User: The target is a DsrE family protein from Actinomycetota.

Target sequence: MSDQTPTDAAGEPNTAPERAPAEAADPGRTIVLALGTAPKHGATVAALRLAHEAVQRGHQVAVYAYGDGVRVGAEGCPTGAYVREFIGEGADDGPVRWIVDGSDPRTSTQVPGVQRGDGSDLWRLIRAGDVVLGVTA

Starting binder sequence: SAFERMFKNFEGDYNVDDKTMKKADSLLRELLDAIDEFLEATDSSSSSSSRSDRERRREIQRKISRLFQKLLQMMEKIMEKADD

Here is the predicted structure of the unmutated complex.
Amino acid sequence: MSDQTPTDAAGEPNTAPERAPAEAADPGRTIVLALGTAPKHGATVAALRLAHEAVQRGHQVAVYAYGDGVRVGAEGCPTGAYVREFIGEGADDGPVRWIVDGSDPRTSTQVPGVQRGDGSDLWRLIRAGDVVLGVTA
Amino acid sequence: SAFERMFKNFEGDYNVDDKTMKKADSLLRELLDAIDEFLEATDSSSSSSSRSDRERRREIQRKISRLFQKLLQMMEKIMEKADD
């Protein structure tokens, strides 16, 4: 079963039902960062560090980049390499999603894996997110 | 490793102010612990639906907001000092 969700137990196909473990991942938590600050702003650095450490703790992170934040994931920007590393090998369902405000005319080409969205995507993230933090100056 | 390099580039050398950097690290850990506490408090819909459970979650959310703003302000000050 390729359905990792056990009813009672969460039924993993590879194991008996012992709950086991130290390694039991809990993938269901989403932290949303609404990122509005430029790449070299201290608040941006704080947000990226928070996202990195949250992922290390097993959380999922969704970033919505707007305003000056649209440059953080831009190709050619120093922070873009870090954003690409966050996303990994593209737009898979990894622990980090990065959405940039595509309606902003200043939004340039983004590193691979960044999704372009709009305000309805932000609203959707806020509604679905377990923790929502605004990163502003 | 790219994250380590990024933090070094934006925060300057570790030597800029080790005490301030340790405070920022401690604040980040405290923030993440509060986030973990909040997520545990929202673990099931039944535990999150009672009035007292909702009030506890709101209290933890306010703590998260305070810690996050404090972290942002501290990182801004660190980056200002590293600008010289």

Expert: All structures and outcomes here are computed predictions, with no binding measurements behind them.

User: Would ordering L72W give me a better binder than I have now?

Expert: No, the prediction is a far worse binder. L72, on the binder's third helix, rests against the target's A43. Tryptophan keeps that contact and reaches T136, but its bulk probably fits poorly so close to the target's helix. The starting design remains the baseline.

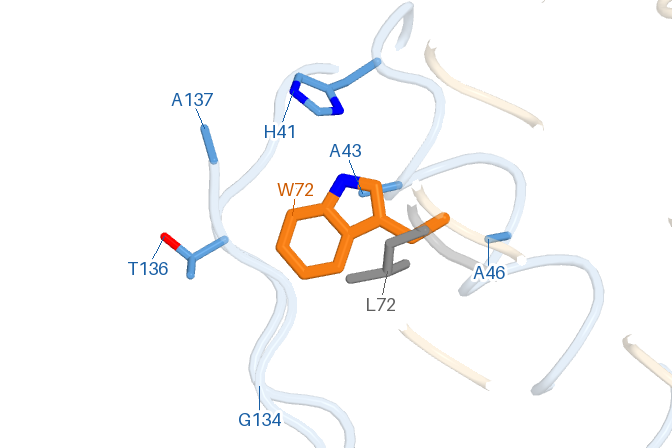
L72W near the target's A43 and T136, with the old side chain gray, the new one orange and target residues blue. Only one of the repeated predictions is pictured each time, with dashes for its possible hydrogen bonds; some don't hold up in repeat predictions, and the text doesn't count them.

User: Is M6V likely to strengthen binding?

Expert: No, it is probably neutral. M6, on the first helix, touches the target's L48 and Y82, while the shorter valine reaches only Y82. That L48 contact seems dispensable, and the baseline keeps methionine.

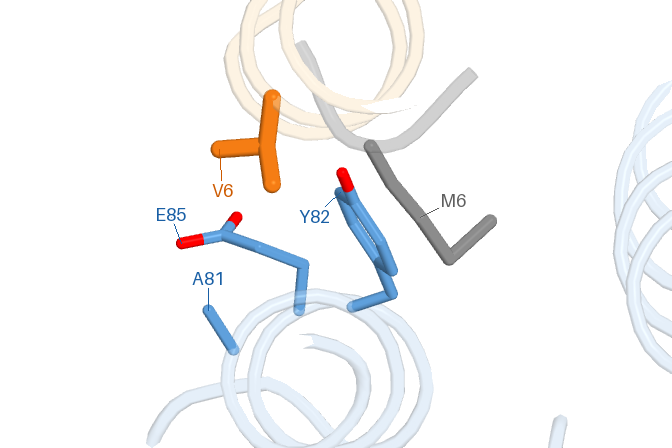
M6V beside the target's A81, Y82 and E85, with the old binder overlaid on the new pose.

User: Does I35D reduce the binder's affinity for the target?

Expert: Yes, predicted affinity falls sharply. I35, on the second helix, lies against the target's I31, and with aspartate no reliable pose emerges. Burying a charge on this hydrophobic patch is the likely problem, so I35 stays.

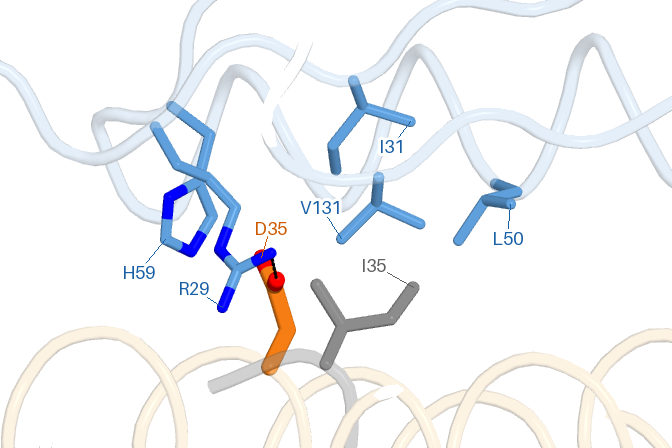
I35D among the target's R29, I31, L50, H59 and V131.

User: Quick question: does F7W make the binder bind better?

Expert: Yes, predicted binding goes up. F7, on the first helix, leans on the target's R49. Tryptophan's broader ring covers V45 too, plausibly burying more nonpolar surface, and the binder's Y14 gains a hydrogen bond to the target's K40 backbone. F7W joins the baseline.

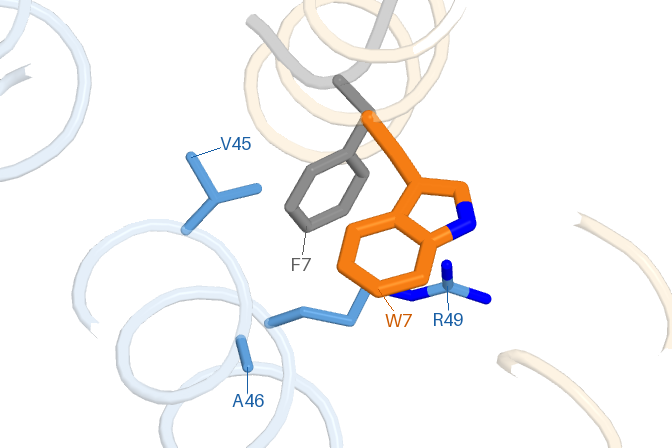
F7W beside the target's V45, A46 and R49.

User: What is the binding consequence of combining F10W, D36E, D43E and L72A?

Expert: Improvement, as modelled. W10 and A72 keep their predecessors' contacts with the target's V45 and A43. The longer E36 preserves a salt bridge to the target's R57 and a hydrogen bond to H59, and now nestles against both. E43 loses aspartate's bridge to the target's R29 in this pose. The binder also shifts, bringing its W7 onto the target's L48 and H52. No single swap can take the credit, and all four enter the baseline.

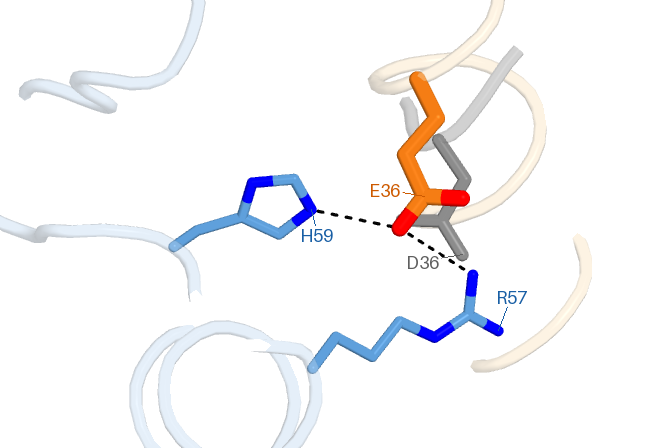
D36E beside the target's R57 and H59.

User: Would M6L strengthen how the binder grips the target?

Expert: No, predicted binding stays roughly where it was. M6 now lies on the target's Y82 and E85. Leucine adds A81 and a backbone hydrogen bond with Y82, while the binder's W7 slips off the target's H52. Position 6 seems tolerant of different hydrophobic side chains, and the baseline is unchanged.

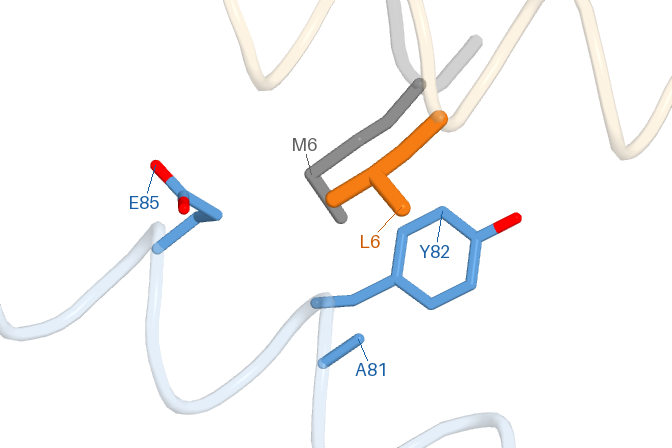
M6L beside the target's A81, Y82 and E85.

User: Would ordering L32M get me a better binder?

Expert: Yes, a better one by prediction. Both residues sit mid-interface on the second helix, against the target's L50, E53, A54 and R57, so the local contacts don't explain the gain. Flexible methionine may let the binder settle differently: its S1 gains a hydrogen bond to the target's Q56, and its F3 reaches V55 and Q56. This variant becomes the baseline.

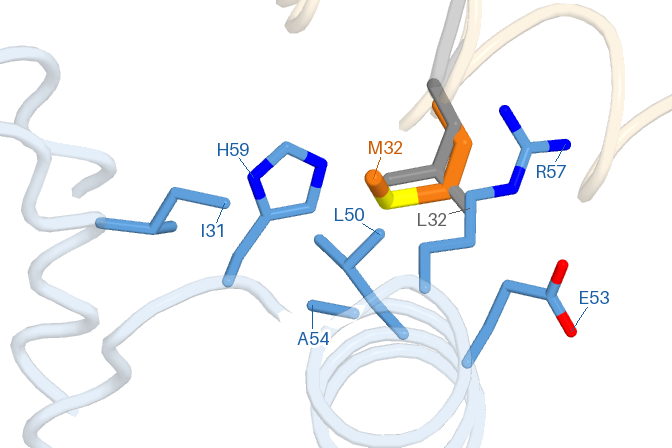
L32M amid the target's L50, E53, A54 and R57.

User: Is going back with W7F likely to strengthen binding?

Expert: No, it probably weakens it. In the current baseline, W7 spans the target's V45, L48, R49, H52 and Y82 and hydrogen-bonds to H52. Phenylalanine, smaller and without a ring NH, holds only L48 and R49, and the binder's N-terminus loses its contacts with the target's V55 and Q56. W7 is retained.

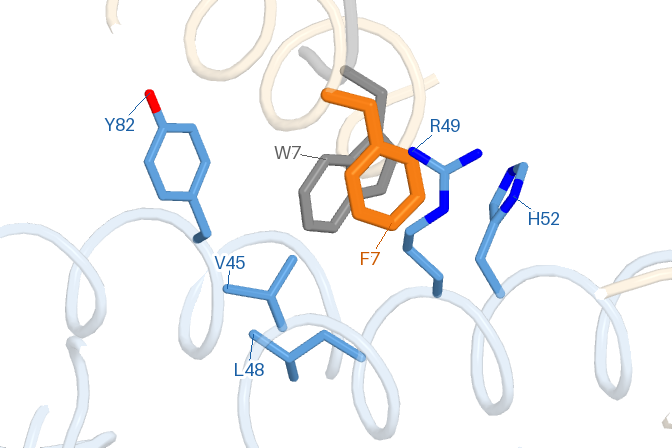
W7F among the target's V45, L48, R49, H52 and Y82.

User: Does E76Q reduce affinity?

Expert: No, computed affinity is essentially unchanged. On the third helix, glutamate and glutamine both touch the target's G42 and hydrogen-bond to its backbone. That bond apparently needs no charge. The baseline keeps E76.

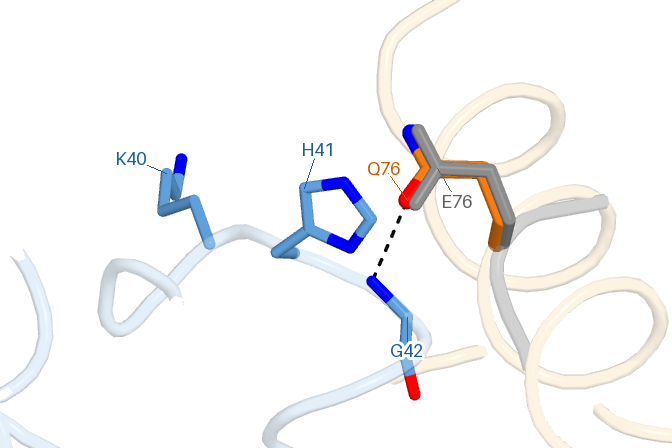
E76Q near the target's K40, H41 and G42.

User: Does W7R make it bind better?

Expert: No, it is predicted to bind worse. Tryptophan's packing and its hydrogen bond to the target's H52 disappear, and arginine puts a positive charge near the target's R49. Lost packing and repulsion probably both contribute, so W7 stays.

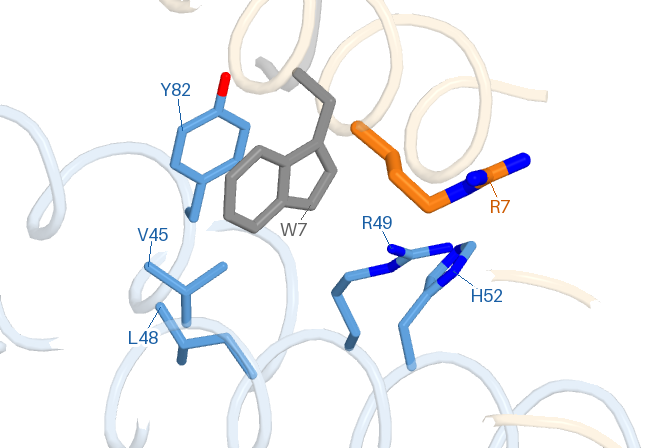
W7R near the target's V45, L48, R49, H52 and Y82.

User: A verdict on the effect of E36S, F38Q, E43K and I64F together?

Expert: Decline, and a large one in the prediction. S36 gives up glutamate's bonds to the target's R57 and H59. E43, which bridges to the target's R29 in the current baseline, becomes a lysine facing a like charge. Q38 still touches the target's V131, though it is more polar than phenylalanine. F64 packs against the target's V131 and L133, where isoleucine only grazed L133. The lost charge pairing is a plausible cause, but the effects can't be separated. None is carried forward.

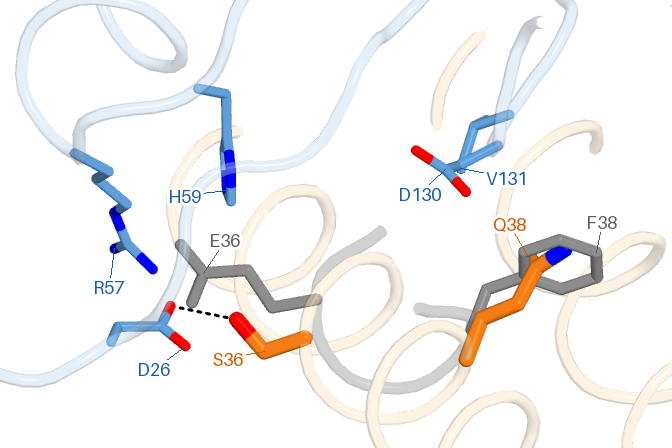
E36S and F38Q near the target's R57, H59, D130 and V131.

User: Would E11I strengthen the grip?

Expert: No, it weakens the modelled grip. E11, on the first helix, forms a salt bridge with the target's R49, whereas isoleucine finds no lasting partner. The pose shifts, and the binder's N-terminus leaves the target's V55 and Q56. Losing the bridge with no replacement at this position may be the cost. The baseline keeps E11.

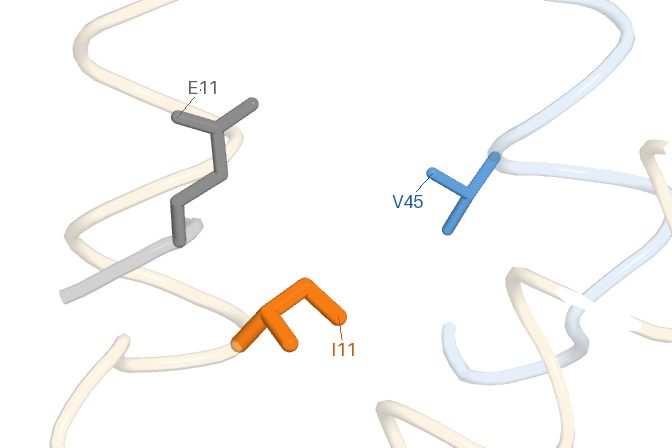
E11I near the target's V45, with the old binder overlaid on the new pose.

User: Would ordering F68Y give me a better binder?

Expert: No, expect a worse one. F68, on the third helix, fills a hydrophobic pocket made by the target's A43, A46, A47, L50, L133 and V135. Tyrosine hydrogen-bonds to the A43 backbone but packs against only A46 and V135. Its hydroxyl seems to keep the ring from seating fully, so F68 stays.

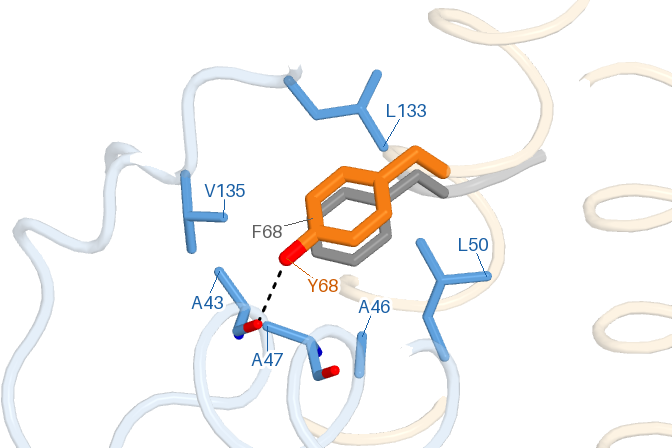
F68Y among the target's A43, A46, A47, L50, L133 and V135.

User: Is W7H likely to strengthen binding?

Expert: No, it likely weakens it. Histidine only brushes the target's R49, abandoning the surface tryptophan covers from V45 to H52 and Y82. As with phenylalanine, a smaller ring appears insufficient, and W7 remains in the baseline.

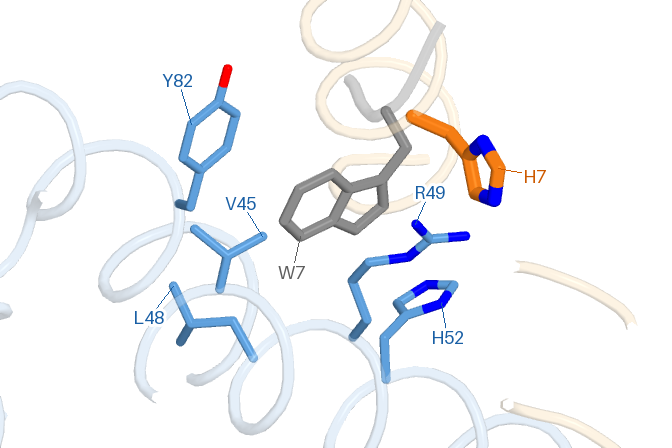
W7H near the target's V45, L48, R49, H52 and Y82.

User: Does E11F reduce affinity?

Expert: No, it leaves predicted affinity about as it is. The salt bridge to the target's R49 goes, but phenylalanine finds the target's K40 in a shifted pose. Unlike isoleucine, it makes a contact of its own, which may offset the loss. The baseline stands.

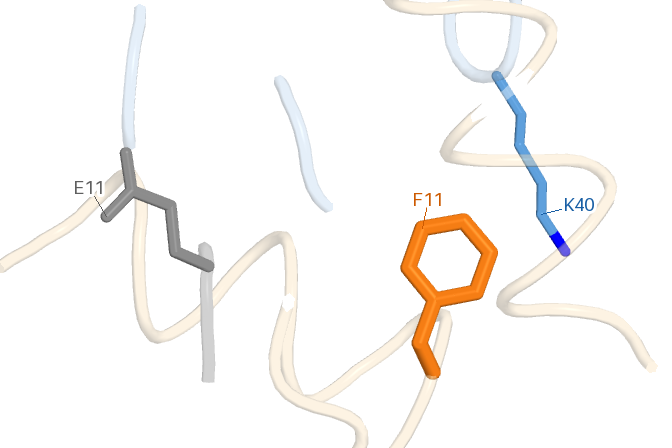
E11F beside the target's K40, with the old binder overlaid on the new pose.

User: Do A2T, E11S, E36Q and E76D together make it bind better?

Expert: No, predicted binding drops. T2 trades alanine's contact with the target's E85 for a glancing one with Y82. S11 loses the salt bridge to the target's R49, while Q36 loses the one to R57 and hardly reaches H59. D76 keeps its hydrogen bond to the target's G42 backbone but no longer packs there. The missing bridges are likely contributors, though no swap is isolated, and none is kept.

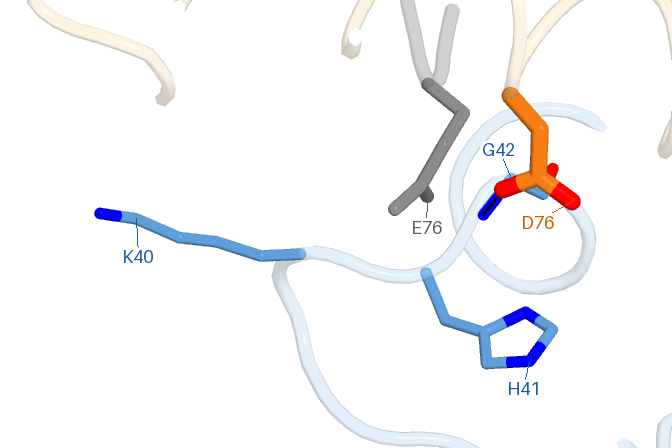
E76D near the target's K40, H41 and G42.

User: Which design comes out best overall?

Expert: The baseline carrying F7W, F10W, L32M, D36E, D43E and L72A. It is predicted to bind far better than the start, with a confidently modelled interface.

Final sequence: SAFERMWKNWEGDYNVDDKTMKKADSLLRELMDAIEEFLEATESSSSSSSRSDRERRREIQRKISRLFQKLAQMMEKIMEKADD

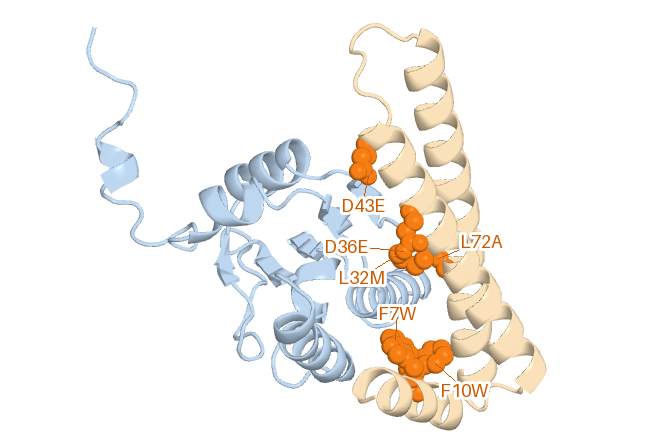
The final complex, with the target pale blue, the binder pale orange and the side chains that differ from the start as orange spheres.

User: What does this target want from a binder?

Expert: The predictions favor a hydrophobic core bordered by acidic side chains. On the binder, position 7 does best with tryptophan, broad enough to span the target's V45 to H52 and able to donate a hydrogen bond. Phenylalanine at 68 suits the pocket by the target's L50 and L133. Methionine is preferred to leucine at 32, and isoleucine at 35 covers the target's I31.

Around that core, the binder's E11 and D25 pair with the target's R49, D33 and E36 with R57, and E43 with R29. Only E11 is changed alone, and phenylalanine can stand in for it. Binder position 6 tolerates valine or leucine, and 76 tolerates glutamine.

The predictions argue against aspartate at 35, tryptophan at 72, a hydroxyl on the ring at 68, smaller rings at 7, and positive charges facing the target's arginines.